# Side-chain swaps in a minibinder against a RelE family toxin

The target is a type II toxin-antitoxin system RelE family toxin from Sorangiineae bacterium MSr11954: MLYSIEYTTHALKFLQALPRETGEVLFDAIERLVDNPKRKGSVRRGNTPSTFYVRVEARDQRYRVSYEIREQRLVIIVLKVNEARVRRRQ

The starting design is a 91-residue minibinder: MSREELEEDLRYYQAKLEEAREEMESVRREIREARALVARAEAAGPESPAGRERLEELKDTLGKLELQFRIVERMAKRVAEVIAFLIEALQ

Predicted structure:
């Protein structure tokens, strides 16, 4: 299926601030979404049926990539990338 | 999809492609400058801890710029493929 990938300014700035190796791992993971936008491990985000996230591990850190699939326009929009927080034990 | 919707999408993606090409050119210039700085610093062969740290900072900056270029370049390629699809659909 033919998809383009777009990045919000926020997502691009986050990726550009990462160490190169970390940024490349995230870039590769995002590029793989074209082949399978709802791949294993993607989770629908909130109440929006076209918004998802995936977790990506790089250099012992876990990241969350939030993205939107606009099927009519054949585009995946990377909304933001952020570092995933470890839940506190109770 | 109506012809009007296809033409609207075509204009949208053509603008996106133009924006991406401008960004690529800007980043390409920064890469050339960063490469020159790295080459100069390597030729000097820094021996102090501060000089070696500066060289590593220059290499890190270059690496980030090279990744930025790859991201925009891939986006531009995918947008161009969508444009080609839309042009075909408008025939």
């Amino acid at each position: 299926m033919l998809y383009s990938i777009e990045y919000t300014t926020h997502a691009l700035k986050f990726l550009q601030a990462l160490p190169r190796e970390t940024g490349e791992v995230l870039f590769d993971a995002i590029e793989r979404l074209v082949d399978n936008p709802k791949r294993k491990g993607s989770v629908r985000r909130g109440n929006t049926p076209s918004t998802f996230y995936v977790r990506v591990e790089a250099r012992d850190q876990r990241y969350r990539v939030s993205y939107e699939i606009r099927e009519q326009r054949l585009v995946i929009i990377v909304l933001k990338v952020n570092e995933a927080r470890v839940r506190r034990r109770q | 999809m109506s012809r009007e919707e296809l033409e609207e999408d075509l204009r949208y993606y053509q603008a996106k492609l133009e924006e991406a090409r401008e960004e690529m050119e800007s980043v390409r210039r920064e890469i050339r400058e960063a490469r020159a700085l790295v080459a100069r610093a390597e030729a000097a062969g820094p021996e102090s801890p501060a000089g070696r740290e500066r060289l590593e900072e220059l290499k890190d900056t270059l690496g980030k710029l090279e990744l930025q270029f790859r991201i925009v370049e891939r986006m531009a390629k995918r947008v161009a493929e969508v444009i080609a699809f839309l042009i075909e659909a408008l025939q």

The site combines the target's N-terminal strand (Ser4 to Tyr7), a helical face that includes Phe27 and Glu31, and the segment from Gln72 to Leu74. In the starting design, binder helix 1 meets target Glu6 and Arg73, while binder helix 2 lies along the helical face and reaches the strand.

All structures and binding outcomes here are computed predictions, and none is an experimental measurement. Each mutant is compared with the parent sequence, meaning the best design at that point.

## Helix 1 beside target Gln72 and Arg73

D9N, in binder helix 1, raises predicted affinity by a large margin. Binder Asp9 forms a salt bridge with target Arg73, whereas Asn9 hydrogen-bonds to that residue and to the backbone of target Gln72. Elsewhere, binder Met1 settles against target Leu74, and binder Lys16 gains packing and a salt bridge with target Glu6. An amide can donate hydrogen bonds as well as accept them, which may suit this spot better than an equally short carboxylate. The swap is carried forward.

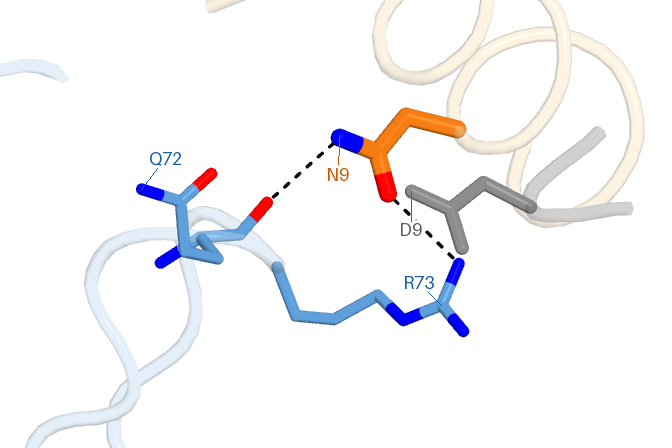
D9N beside target Gln72 and Arg73, with the old side chain in gray, the new one in orange and target residues in blue. The close-ups each come from a single predicted structure, whose polar contacts are dashed; only those that persist from model to model count as bonds in the text.

Next to the parent sequence, the E5I mutant is predicted to bind about equally well. Binder Glu5, a turn earlier in helix 1, only grazes target Gln72, while Ile5 packs against it. A hydrophobic contact with this polar residue apparently adds little, and Glu5 stays.

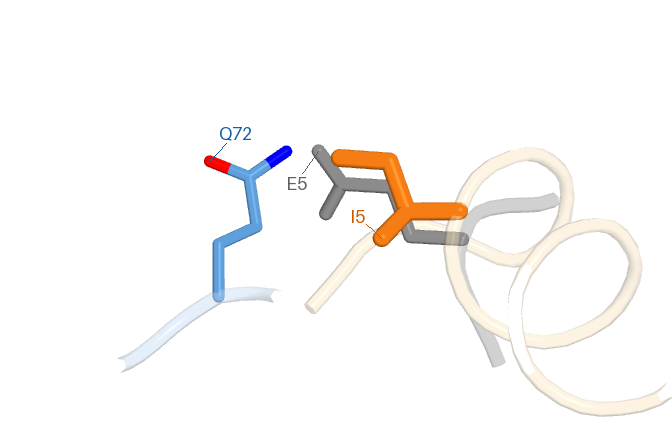
E5I with target Gln72.

## Helix 2 along the target's N-terminal region

On evaluation, R78K in helix 2 is expected to bind far more weakly than the parent sequence. Binder Lys78 keeps the packing of Arg78 against target Ser4 and Val34 but lacks its salt bridge to target Glu31. Binder Glu66 also loses its packing against target Arg20. Since the charge is unchanged, the reach and hydrogen-bonding geometry of the guanidinium group probably matter. Arg78 is retained.

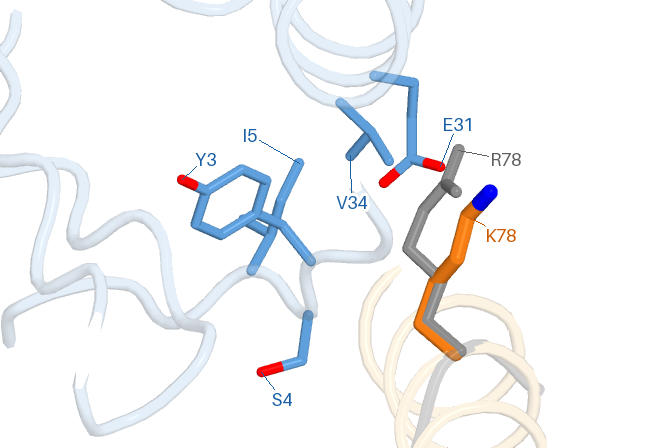
R78K among target Tyr3, Ser4, Ile5, Glu31 and Val34.

Where F85L is made, toward the end of helix 2, modelled affinity drops. Binder Phe85 rests against both Leu2 and Leu74 of the target, but Leu85 reaches only Leu2. The smaller side chain seems unable to span this hydrophobic patch, and the swap is discarded.

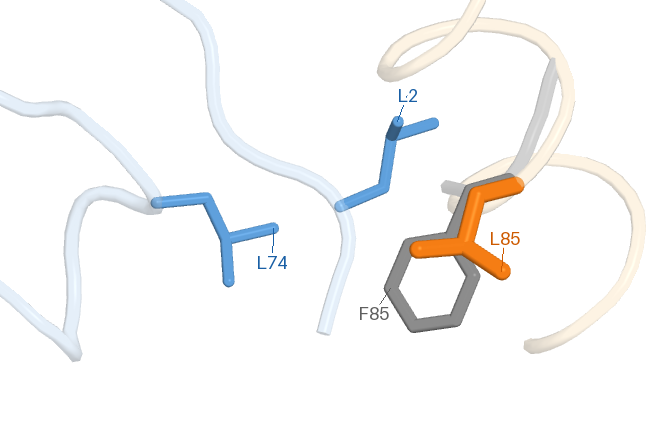
F85L with target Leu2 and Leu74.

With M75Q, also in helix 2, the complex is predicted to form more readily. Binder Met75 makes only glancing contact with target Ile5, whereas Gln75 hydrogen-bonds to its backbone. Exposed backbone groups on a strand are natural partners for an amide, so the gain plausibly comes from placing a polar tip on a side chain of similar length. This mutant becomes the parent sequence.

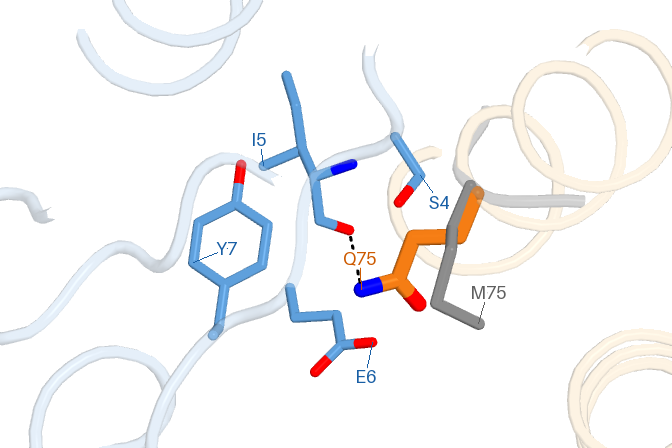
M75Q alongside target Ser4, Ile5, Glu6 and Tyr7.

## Both helices around target Ser4, Arg73 and Leu74

Checked in silico, the helix 1 reversion N9D looks like a large downgrade. Binder Asp9 recovers its salt bridge with target Arg73, but gives up the hydrogen bond and packing that Asn9 makes there, along with the bond to the target Gln72 backbone. Binder Tyr13 also loses its contacts with target Ser4 and the Leu74 backbone. The salt bridge evidently fails to offset a poorer local fit, and Asn9 remains.

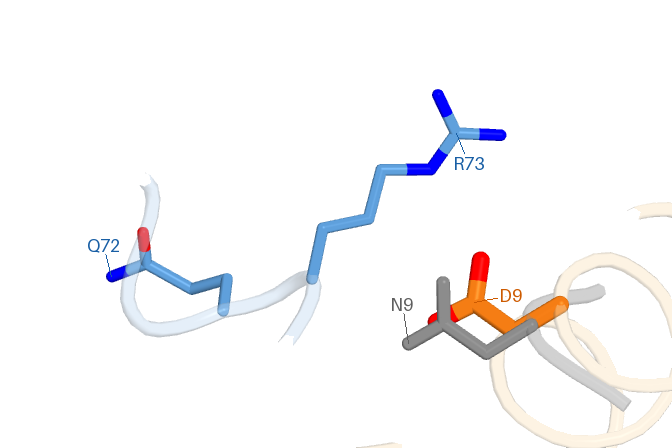
N9D with target Gln72 and Arg73.

The effect of V82H, in helix 2, is to lower predicted affinity sharply. Binder Val82 packs against target Leu2 and Leu74, while His82 keeps only Leu74. Binder Tyr13 loses its packing against target Ser4 and its bond to the Leu74 backbone, and binder Arg78 comes off target Ile5, although binder Gln68 gains contact with target Gln16. A larger, more polar ring probably fits this hydrophobic spot poorly and unsettles its neighbours. Val82 is kept.

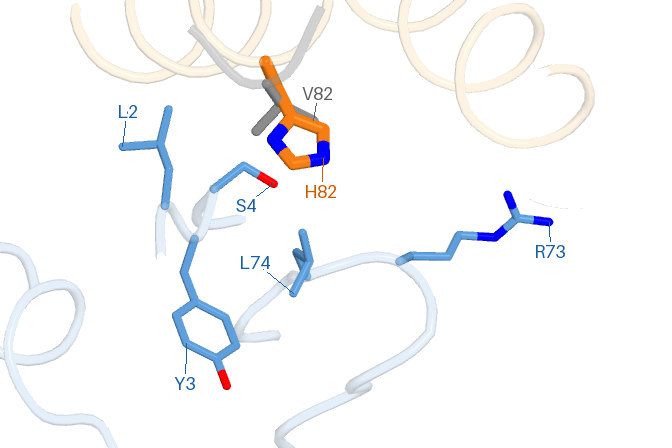
V82H among target Leu2, Tyr3, Ser4, Arg73 and Leu74.

Compared with the parent sequence, the helix 1 mutant Y13H is predicted to bind better. Binder Tyr13 packs against target Ser4 and Arg73, and hydrogen-bonds to Ser4 and to the backbone of target Arg73 and Leu74. His13 keeps only the hydrogen bond to target Ser4. On helix 2, however, binder Gln75 now packs against target Ile5 and Tyr7, and binder Arg78 gains a hydrogen bond to the target Glu31 backbone. The smaller ring may let the other helix seat more closely, outweighing the local losses. His13 joins the parent sequence.

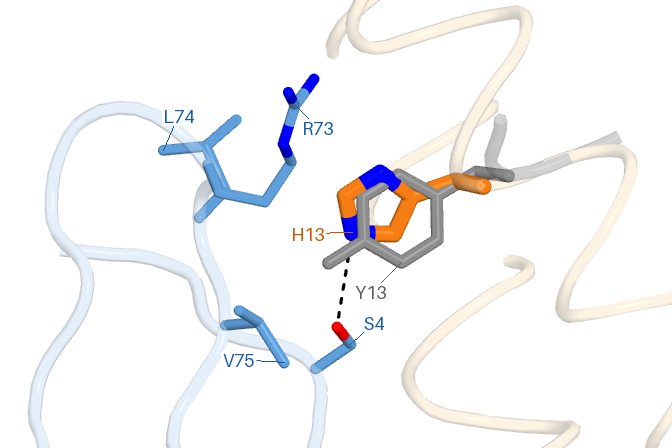
Y13H with target Ser4, Arg73, Leu74 and Val75.

When evaluated, F85Y is expected to bind about as strongly as the parent sequence. Binder Tyr85 lies against target Leu2 and Leu74 just as Phe85 does. Together with the leucine mutant, this suggests that the aromatic ring provides the useful reach and the hydroxyl adds little. Phe85 stays.

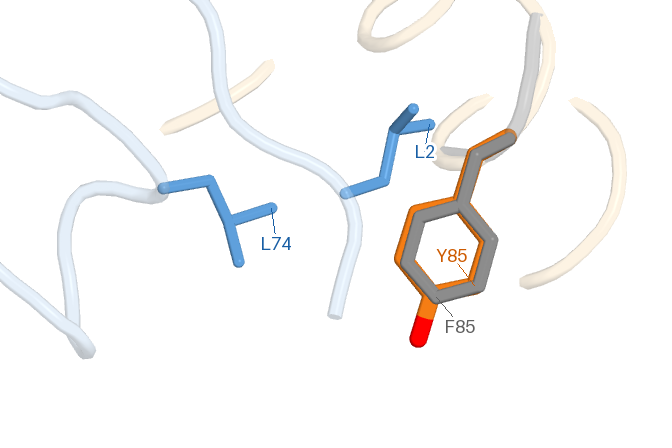
F85Y with target Leu2 and Leu74.

Where E8L is introduced in helix 1, computed affinity is essentially preserved. Binder Glu8 forms a salt bridge with target Arg73, while Leu8 has no persistent contact with the target. The ion pair seems to contribute little, perhaps because water competes well for both charges. The swap is not adopted.

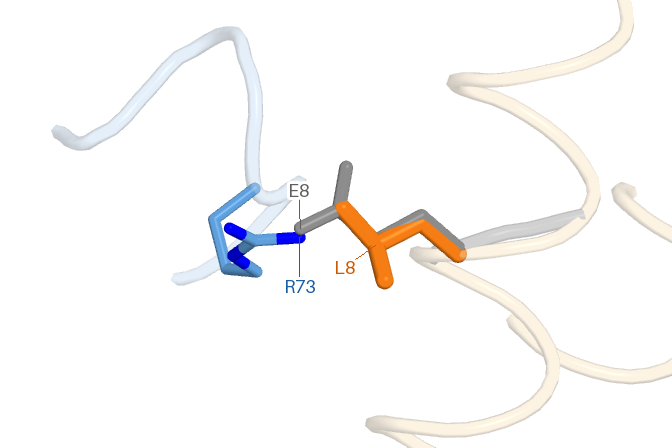
E8L with target Arg73.

## Helix 2 on the target's helical face

With E66Y, the complex is predicted to form about as readily as before. Binder Glu66 only brushes target Arg20, and Tyr66 finds no lasting partner. This helix 2 position appears to lie at the rim of the site, where a larger ring has little to engage. Glu66 remains.

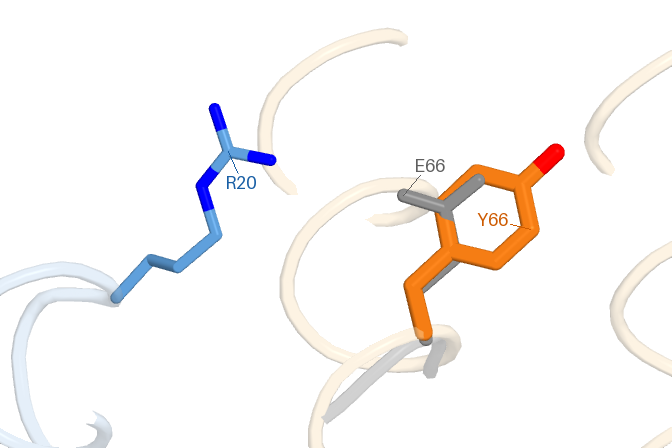
E66Y with target Arg20.

In silico, the neighbouring swap L67E looks like a downgrade. Binder Leu67 covers target Gly23, Glu24 and Phe27, whereas Glu67 touches only Phe27. Binder Arg70 and Arg74 both lose their packing against target Phe27, and the salt bridge to target Asp28 passes from Arg70 to Arg74. Leucine likely fills the space over the glycine, while a carboxylate is costly to bury and may be repelled by target Glu24. Leu67 is retained.

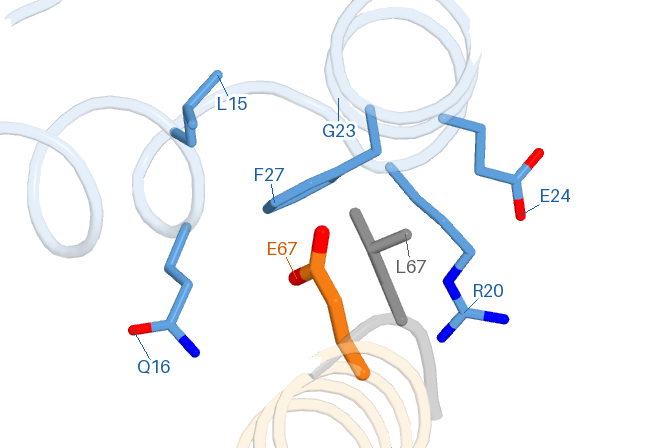
L67E among target Leu15, Gln16, Arg20, Gly23, Glu24 and Phe27.

## The flanks at target Arg73 and Leu2

Y12R, in helix 1, leaves predicted affinity about unchanged. Binder Tyr12 hydrogen-bonds to target Glu6 and packs against target Arg73. Arg12 keeps only the packing and brings like charges together. Target Arg73 also loses its salt bridge with binder Glu8 and its hydrogen bond with binder Asn9. These contacts would suggest a penalty and do not explain the outcome. Tyr12 stays.

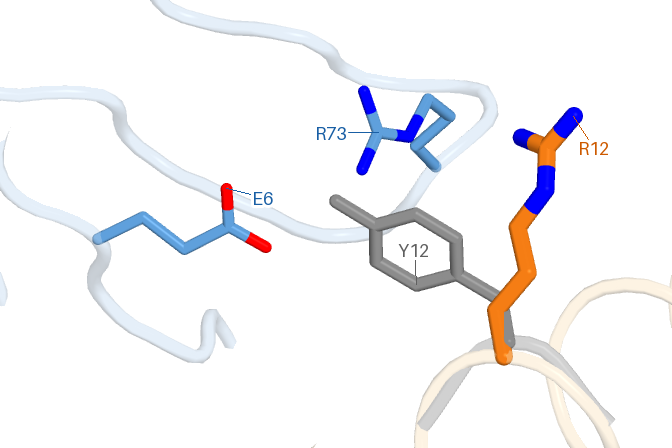
Y12R with target Glu6 and Arg73.

Set against the parent sequence, the helix 2 mutant E81W is modelled as binding about equally well. Binder Glu81 and Trp81 each lean on target Leu2, but in the mutant binder Phe85 loses contact with that leucine. The bulky indole may simply take over surface that is already covered, and the swap is not kept.

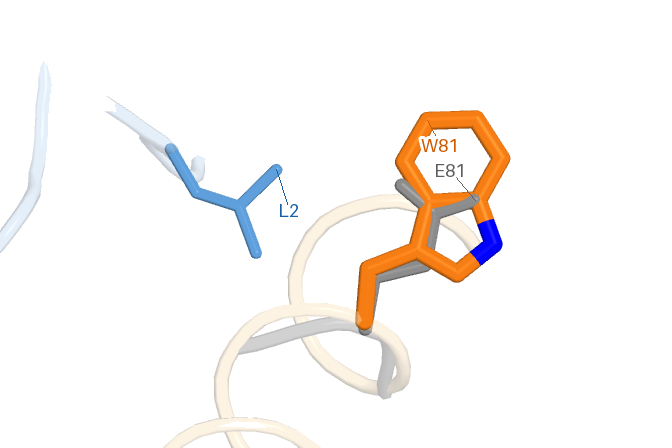
E81W with target Leu2.

On evaluation, N9E in helix 1 is predicted to bind about as strongly as the parent sequence. Binder Glu9 still packs against target Arg73 and trades the hydrogen bonds of Asn9 for a salt bridge to it. Binder His13 gains a bond to the target Arg73 backbone, while binder Met1 leaves target Leu74. Negative charge is therefore tolerated here, and the bond to the target Gln72 backbone is dispensable. Glutamate's extra length may allow a fit that aspartate cannot achieve, although aspartate is tested only alongside binder Tyr13. Asn9 remains.

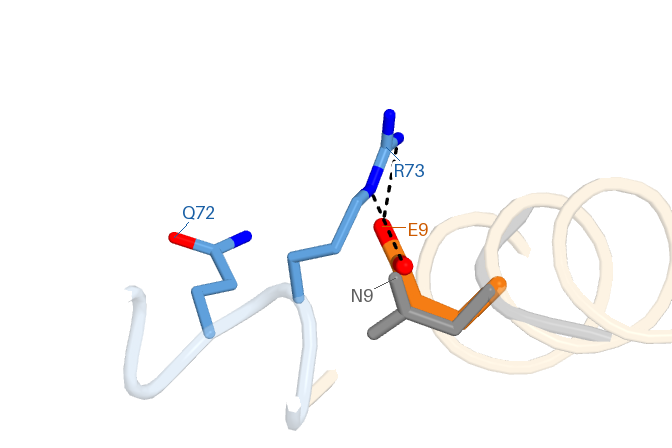
N9E with target Gln72 and Arg73.

Where E5R is made, predicted affinity holds roughly steady. Binder Glu5 skims target Gln72, while Arg5 places a positive charge near target Arg73. Solvent probably screens the repulsion at this end of helix 1. The parent sequence is unchanged.

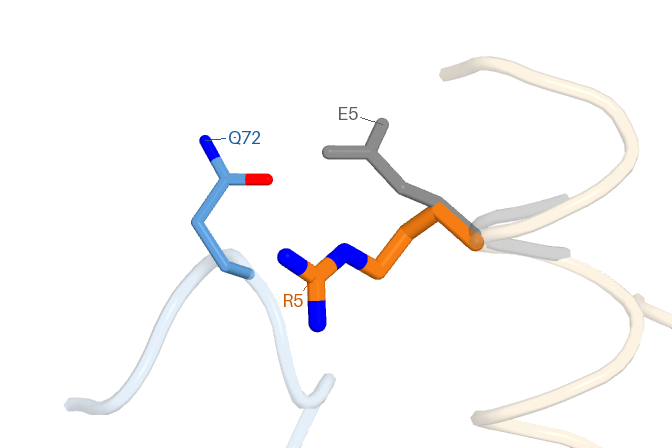
E5R with target Gln72.

With E8K, the complex is expected to form about as readily as with the parent sequence. The salt bridge from binder Glu8 to target Arg73 gives way to a close approach of like charges. As with leucine at this helix 1 position, the result implies that the ion pair carries little weight. Glu8 is kept.

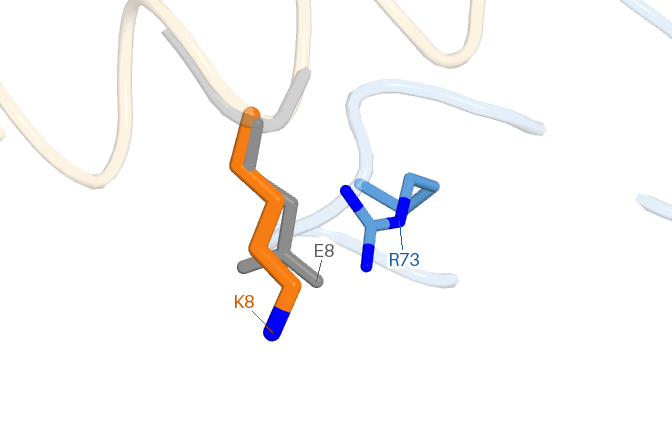
E8K with target Arg73.

## The interface as a whole

The best design carries D9N+Y13H+M75Q and is predicted to bind far better than the starting design, with a confidently modelled interface. Its sequence is: MSREELEENLRYHQAKLEEAREEMESVRREIREARALVARAEAAGPESPAGRERLEELKDTLGKLELQFRIVERQAKRVAEVIAFLIEALQ

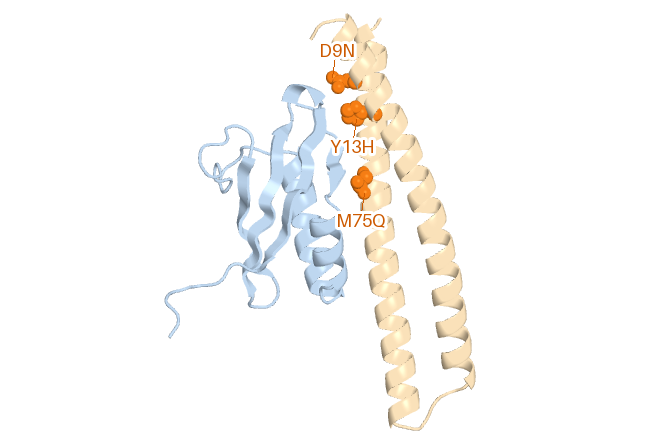
The whole final complex, with the target in pale blue, the binder in pale orange and the side chains changed by D9N+Y13H+M75Q as orange spheres.

The predictions favor a binder whose helix 2 matches both the hydrophobic and the polar parts of this target. Binder Leu67 covers the surface at target Gly23 and Phe27, while a compact Val82 and an aromatic residue at position 85, Phe or Tyr, span target Leu2 and Leu74. Between these patches, binder Gln75 offers an amide to the target Ile5 backbone, and binder Arg78 pairs with target Glu31 and Asp35. Binder Arg70, Ile71 and Arg74 also contact target Phe27, but no mutant tests them directly.

On binder helix 1, the predictions favor Asn or Glu at position 9 and His over Tyr at position 13. The swaps tried at binder positions 5, 8, 12, 66 and 81 make little predicted difference, even when they remove a salt bridge to target Arg73. The choices to avoid in the binder are Asp at 9, Lys at 78 and His at 82, which carry large predicted penalties, followed by Glu at 67 and Leu at 85.